Designing a minibinder against ribosomal protein uS8c

The target is uS8c, a protein of the small ribosomal subunit in the chloroplasts of seed plants. The site combines an exposed strand edge, a hydrophobic patch and several basic side chains.

Target sequence: MDTIANLITSIRNAYIVDKKIVRVTATRTNENIGRILLQEGFIKSIREHKDGQKSFLIFTLKYRKKKEKRITLKRISKPGRKIYSDFPNMPKVLGGMGIAIVSTSRGIMTDREARQKKIGGEILCYVW

Starting binder, 77 residues: GGGVRVDVTPEENRRLYREFLRRYRPLLARVEREASEDAVRRVFTAIIDSLSDEEAAHAIRQFSRFLEILKRRRAAQ

The predicted pose of the binder on its target:
Amino acid sequence: MDTIANLITSIRNAYIVDKKIVRVTATRTNENIGRILLQEGFIKSIREHKDGQKSFLIFTLKYRKKKEKRITLKRISKPGRKIYSDFPNMPKVLGGMGIAIVSTSRGIMTDREARQKKIGGEILCYVW
Amino acid sequence: GGGVRVDVTPEENRRLYREFLRRYRPLLARVEREASEDAVRRVFTAIIDSLSDEEAAHAIRQFSRFLEILKRRRAAQ
């Protein structure tokens, strides 16, 4: 099961039906991606919710400016075909209007952080 | 597992950029005319939706360069 694909699908489906909340399994990947989305202003808040022995993350979606009703996410790297880039060539998404989420040896981070830290990695997805 | 790198030499990057401009000329012309974030996002989404994951990774770089050059041209006017 592709955790990133599931997260993206959950967010996309929530926006389609004008739902403000997304519930996903509390994995390290989901936590790290969610933190980036919050930090970059793509979502309003994150909280953890424990239901029995299972933990979930609750993302509160942010409807962007009036002219832009929802964000777009595109999965890039897949389990069977991973996509990598070095930090000097790490692409900016839409000239900085969006982000790339990158998995590096020092963790999951944005393209900006990866360039700042001068490390390359696997391009997980684009968000714009 | 198998992986693909999207890094290219400067020479190959220039070639890919020229091909990108030719291939997407009608859509890029729309961005030049409209000069809005909405137009940029819609054109980018249309381009990306038509591409494989590897092609999409390259297109991002070329589109960002296009936007940088367009920004500089507009600043010079």
């Amino acid at each position: 099961m592709d955790t990133i694909a599931n997260l993206i699908t959950s967010i996309r489906n929530a926006y389609i039906v004008d739902k403000k909340i997304v519930r996903v399994t509390a994995t390290r990947t989901n936590e790290n991606i969610g933190r980036i989305l919050l930090q970059e202003g793509f979502i309003k808040s994150i909280r953890e919710h424990k239901d029995g022995q299972k933990s979930f993350l609750i993302f509160t979606l942010k409807y962007r400016k009036k002219k832009e009703k929802r964000i777009t996410l595109k999965r890039i790297s897949k389990p069977g075909r991973k996509i990598y880039s070095d930090f000097p060539n790490m692409p900016k998404v839409l000239g900085g209007m969006g982000i790339a989420i990158v998995s590096t040896s020092r963790g999951i981070m944005t393209d900006r952080e990866a360039r700042q830290k001068k490390i390359g990695g696997e391009i997980l997805c684009y968000v714009w | 597992g198998g992986g693909v790198r999207v890094d290219v030499t400067p020479e190959e990057n220039r070639r890919l950029y020229r091909e990108f401009l030719r291939r997407y000329r009608p859509l890029l012309a729309r961005v030049e005319r409209e000069a809005s974030e909405d137009a940029v996002r819609r054109v980018f989404t249309a381009i990306i939706d038509s591409l494989s994951d590897e092609e999409a990774a390259h297109a991002i770089r070329q589109f960002s360069r296009f936007l940088e050059i367009l920004k500089r041209r507009r600043a010079a006017q």

The binder's short N-terminal strand pairs with target Lys82 and Tyr84, while its second and third helices cover target Val93, Leu94, Met97, Tyr126 and Trp128. All structures and outcomes here are computed, and none has been checked by experiment. Each round modifies the best design so far, which I call the template.

Round 1 tries G3A in the binder's strand, where the glycine only grazes target Lys82 and Tyr84. Predicted affinity is essentially unchanged, so the template stays. The new methyl rests on Tyr84, apparently for little net benefit.

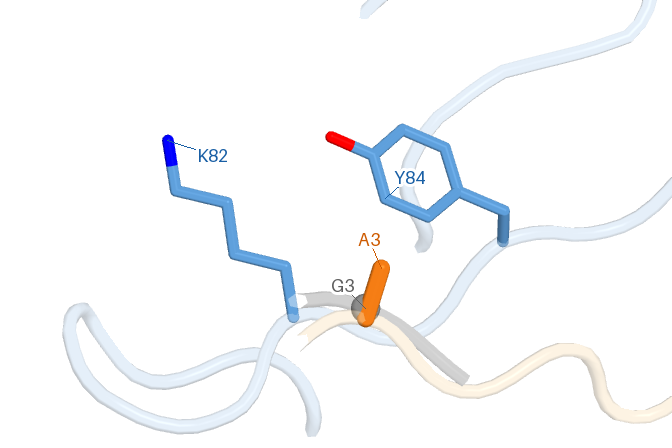
G3A, with the old residue in gray, the new one in orange and target Lys82 and Tyr84 in blue. Here and below, any dashes link polar atoms that lie close in one sampled model; only those that persist from model to model count as bonds in the text.

Round 2 makes D7E in the loop after the strand. Binder Asp7 hydrogen bonds to target Ser85, Asn89 and the backbone of Asp86. The variant is predicted to bind more weakly. It has no reliable placement on the target, so I can only suggest that the extra methylene fits this polar cluster less well.

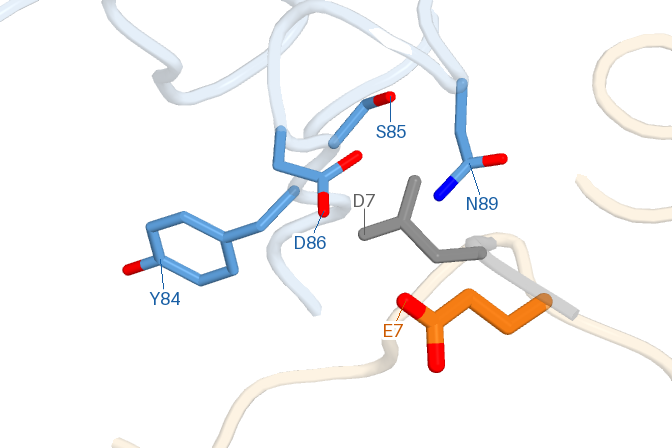
D7E beside target Tyr84, Ser85, Asp86 and Asn89.

In round 3 the change is L51G, between the binder's second and third helices, where the leucine hardly reaches target Lys74. Predicted affinity falls, and the binding arrangement becomes uncertain. So slight a contact does not explain this, though glycine may loosen the connection between the helices.

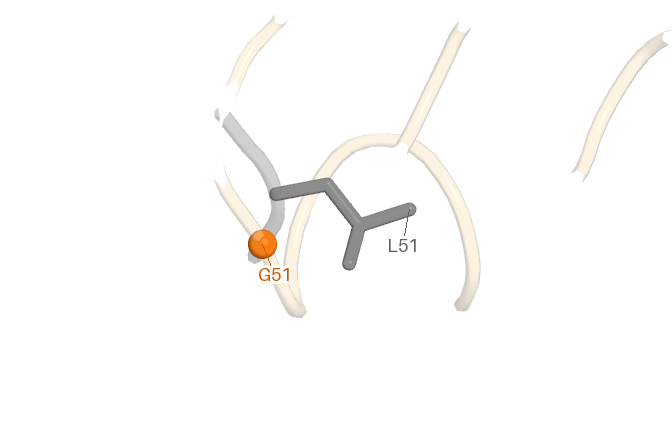
L51G, with no target residue near enough to draw.

Round 4 combines E54Q and F63L in the third helix. Binder Glu54 forms a salt bridge with target Arg81, and binder Phe63 lies against target Leu94. The pair is predicted to be tolerated, without a gain, and is not kept. Glutamine still hydrogen bonds to Arg81, while leucine only brushes Leu94. A new hydrogen bond from the backbone of binder Leu51 to target Lys74 may offset some of the loss.

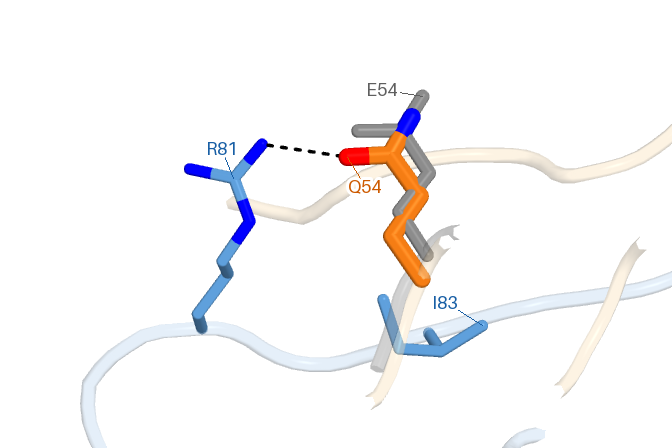
E54Q near target Arg81 and Ile83.

Round 5 pairs V6E with T45Y. Binder Val6 makes a backbone hydrogen bond with target Tyr84 and touches Ser85, while binder Thr45 both hydrogen bonds to and leans on target Trp128. This variant underperforms in silico and yields no trustworthy complex. A charge beside the paired strands or a bulky ring against the tryptophan could each be responsible.

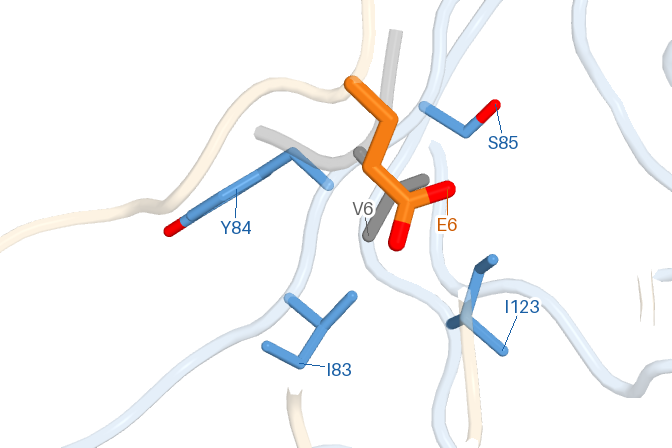
V6E among target Ile83, Tyr84, Ser85 and Ile123.

Round 6 tests G2Q near the binder's N terminus, which skims target Gly80, Arg81 and Lys82. The modelled interaction holds steady, and the template is retained. The glutamine finds no lasting partner, which probably explains its lack of effect.

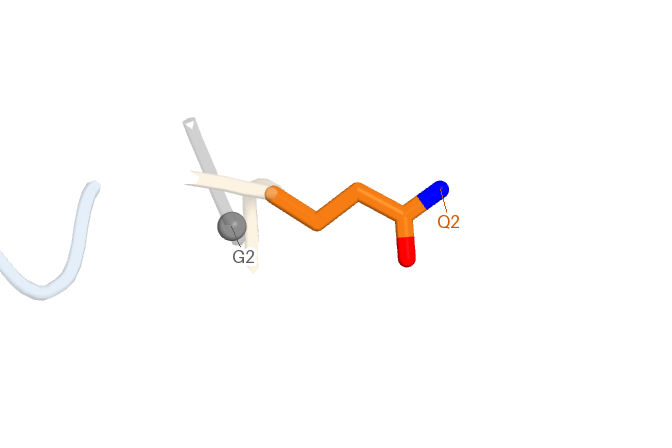
G2Q, with no target residue within drawing distance.

Round 7 puts R41N and F44N into the second helix. Binder Arg41 lies along target Met97, and binder Phe44 sits against target Leu94 and Trp128. Predicted affinity falls sharply, with no dependable docking geometry. Taking an aromatic ring off a hydrophobic patch is a plausible cause, but the two changes are not separated.

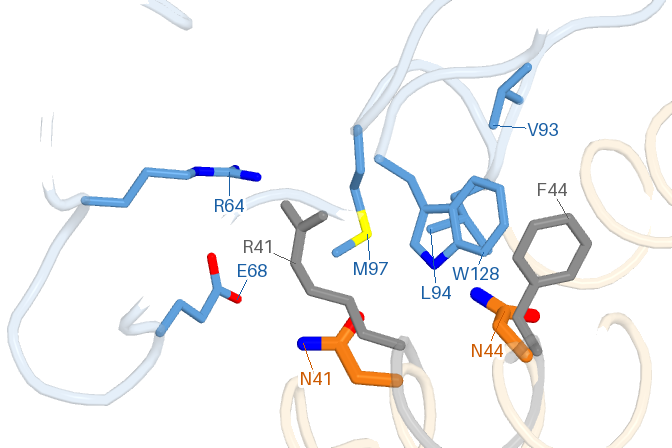
R41N and F44N overlaid on the earlier design's pose, near target Val93, Leu94, Met97 and Trp128.

Round 8 brings V4L. Binder Val4 touches target Arg81 and Ile83, and its backbone pairs with Lys82 and Tyr84. The variant performs about like the template in silico and is not adopted. Leucine preserves the pairing and the Ile83 contact, suggesting room for a slightly larger aliphatic group.

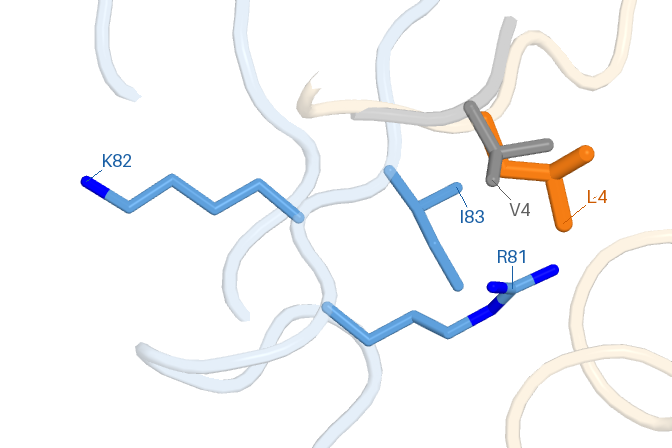
V4L next to target Arg81, Lys82 and Ile83.

Round 9 joins V6F and F44R, replacing the valine beside target Tyr84 and Ser85 and the phenylalanine on target Leu94 and Trp128. The modelled interaction gets much weaker, and the new contacts cannot be assigned with confidence. Arginine would bring charge onto a hydrophobic surface, although the added bulk at binder position 6 may also contribute.

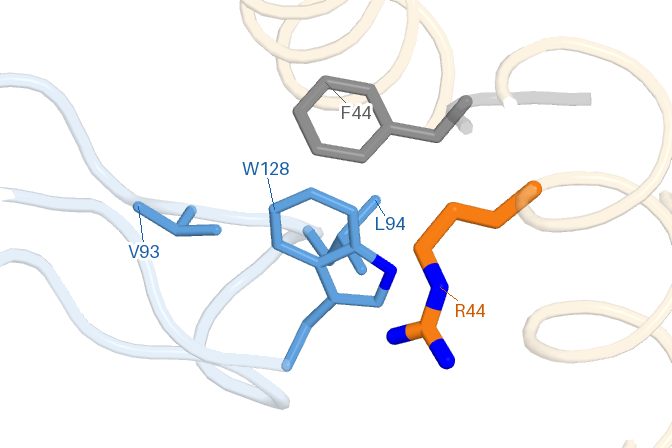
F44R facing target Val93, Leu94 and Trp128.

Round 10 tries A57V in the third helix, where the alanine scarcely reaches target Ile83 and Tyr126. This design is predicted to bind more tightly and becomes the template. Valine settles against target Ile123 and Tyr126, probably filling space that alanine leaves empty. Nearby, binder Ala56 now meets target Lys74, and binder Ser64 adds contacts with target Lys92 and Gly95, although binder Arg5 loses its salt bridge to target Asp86.

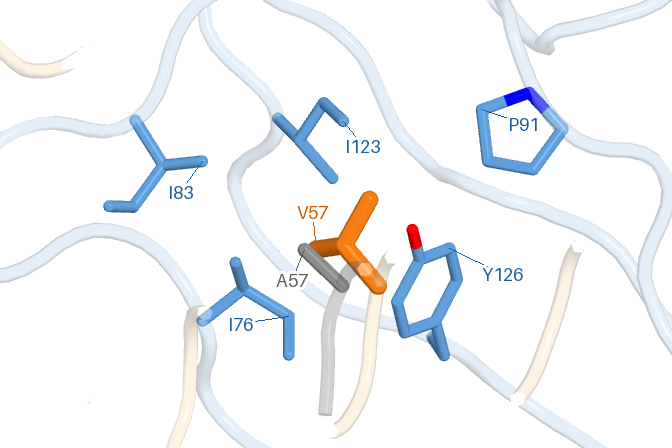
A57V among target Ile76, Ile83, Pro91, Ile123 and Tyr126.

Round 11 takes V6F alone. In this template, binder Val6 touches target Ile83 and Ser85 and pairs with Tyr84. Predicted affinity drops. Phenylalanine keeps the backbone bond but trades Ile83 for target Pro91, and neighboring binder Asp7 loses several contacts with target Ser85 and Asp86 while gaining a hydrogen bond to Asn89. The ring seems to displace the loop, so it may share the blame in round 9.

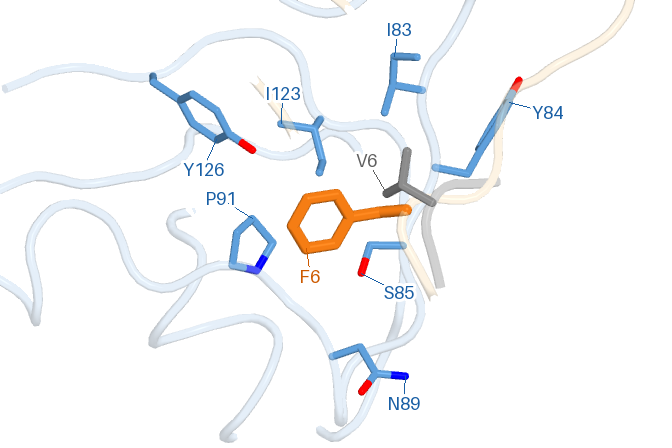
V6F with target Ile83, Tyr84, Ser85, Asn89 and Pro91.

Round 12 makes V4Y, at the strand valine that lies against target Arg81 and Ile83. The change is predicted to be damaging. Tyrosine retains the backbone pairing and the Arg81 contact but leaves Ile83. Given the neutral result with leucine, this spot may suit an aliphatic group better than a large ring with a polar tip.

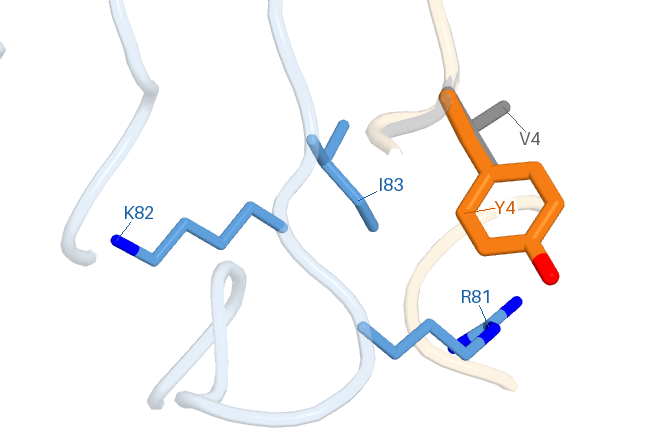
V4Y alongside target Arg81, Lys82 and Ile83.

Round 13 combines R5D with D7E. Binder Arg5 now only skirts target Tyr84, Ser85 and Asp86, whereas binder Asp7 hydrogen bonds to Ser85 and the Asp86 backbone. The pair underperforms the template in silico. Glutamate keeps those bonds and adds one to target Asn89, so the local contacts offer little explanation, though binder Ser64 loses its recent gains. Extra negative charge near Asp86 may hurt, and D7E was already unfavorable alone.

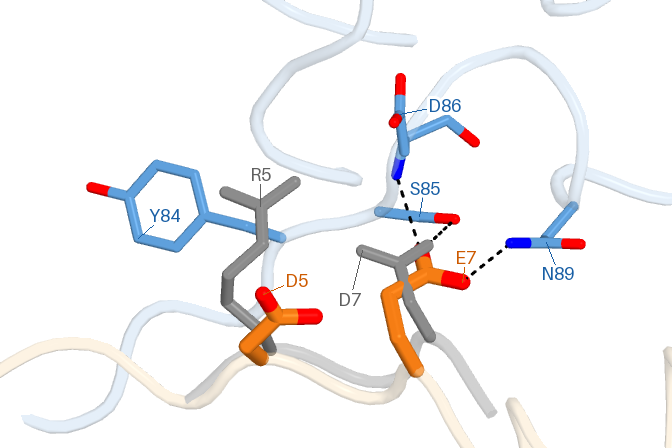
R5D and D7E near target Tyr84, Ser85, Asp86 and Asn89.

Round 14 tests D7L, replacing the same aspartate nestled among target Ser85, Asp86 and Asn89. The variant is predicted to bind far more weakly. Leucine makes no persistent target contact, and binder positions 6, 53 and 57 also lose packing. Its side chain cannot hydrogen bond, which probably explains why it costs more than glutamate does.

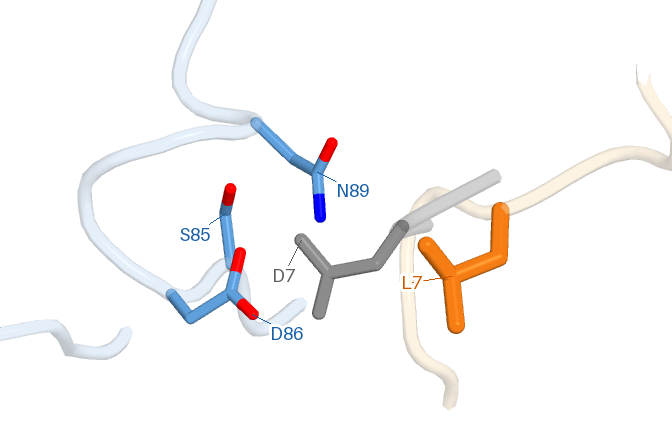
D7L beside target Ser85, Asp86 and Asn89.

Round 15 introduces V8Q and A56D. Binder Val8 hydrogen bonds through its backbone to target Asn89, and binder Ala56 rests on target Lys74. Predicted affinity falls steeply. The aspartate does form a salt bridge with Lys74, but the glutamine is left barely in reach of Asn89, and packing against target Ile76, Arg81 and Tyr126 is reduced. Either change could be responsible, and the new ion pair apparently cannot make up for the disturbed fit.

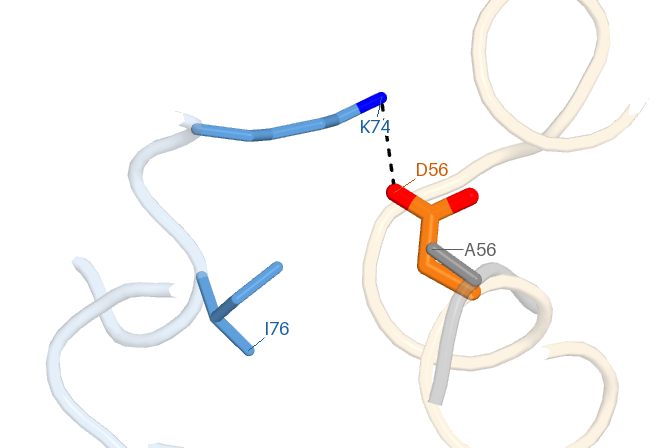
A56D next to target Lys74 and Ile76.

Round 16 places D53P at the start of the third helix, where the aspartate forms salt bridges with target Lys74 and Lys78 and touches Ile76. The modelled interaction gets much stronger, and this becomes the template. Proline gives up both salt bridges but stays on Ile76. The backbone of binder Asp49 gains a hydrogen bond to Lys74, and binder Glu54 now reaches target Ile83. Proline often suits the first turn of a helix, so it may stiffen this corner while giving Ile76 a nonpolar partner.

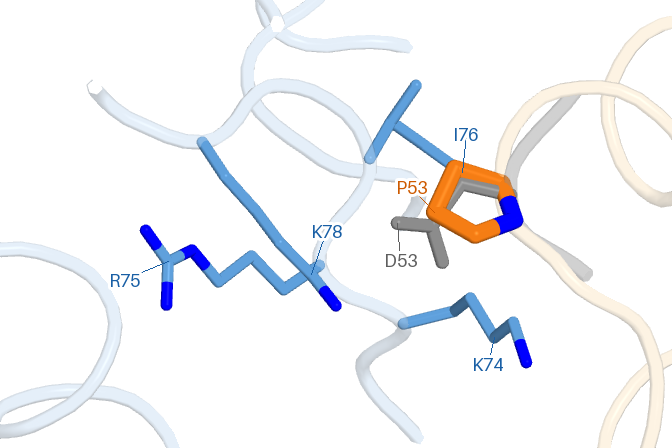
D53P with target Lys74, Arg75, Ile76 and Lys78.

Round 17 pairs V40E with I60S. Binder Val40 touches target Met97, and binder Ile60 lies against target Pro91, Val93 and Tyr126. Predicted affinity rises, and both changes are kept. Glutamate still rests on Met97, while serine stays against Tyr126 and hydrogen bonds to the backbone of target Lys92. Binder Arg41 reaches target Leu94, and binder Ser64 regains its bond to the target Gly95 backbone, although binder Val4 and Val57 leave target Ile83 and Tyr126, respectively. A smaller polar residue may fit this target loop better, but neither change can be credited alone.

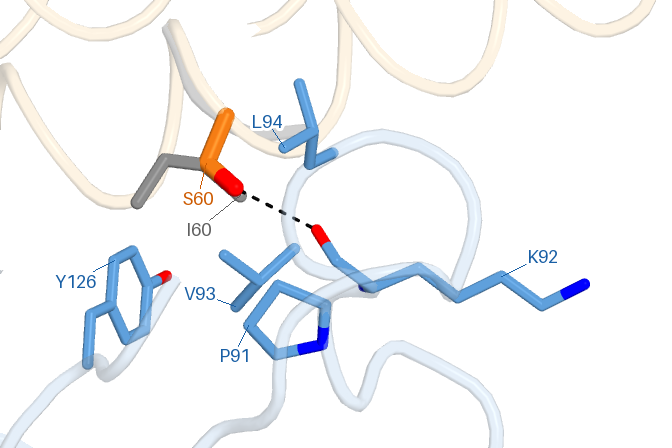
I60S against target Pro91, Lys92, Val93, Leu94 and Tyr126.

The best design carries V40E, D53P, A57V and I60S. It far outperforms the start in silico, and its interface is predicted with confidence.

Final sequence: GGGVRVDVTPEENRRLYREFLRRYRPLLARVEREASEDAERRVFTAIIDSLSPEEAVHASRQFSRFLEILKRRRAAQ

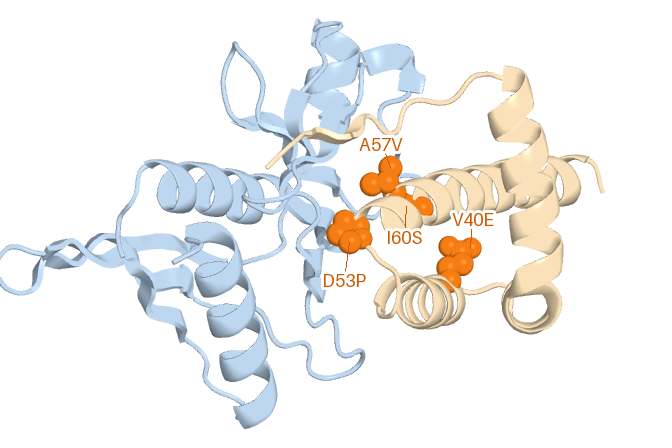
The final complex, with the target in pale blue, the binder in pale orange and side chains that differ from the start as orange spheres.

The predictions favor a binder strand paired with target Lys82 and Tyr84, with valine or leucine at binder position 4 and valine at 6. Aromatic rings fare worse at both. Position 7 prefers aspartate, whose short carboxylate side chain hydrogen bonds to target Ser85 and the Asp86 backbone, over longer glutamate or nonpolar leucine. The changes tried at positions 2 and 3 matter little.

On the binder's helices, they favor Pro53 against target Ile76 and Val57 against target Pro91 and Ile123, plus Ser60 by the target Lys92 backbone in combination with Glu40. Binder Phe44 on target Leu94 and Trp128 looks worth keeping, as do Thr45 and a small Ala56, though that evidence comes only from paired changes. They argue against glycine at binder position 51 and against judging a design by its salt bridges, since close fit and well-placed hydrogen bonds appear to count for more at this site.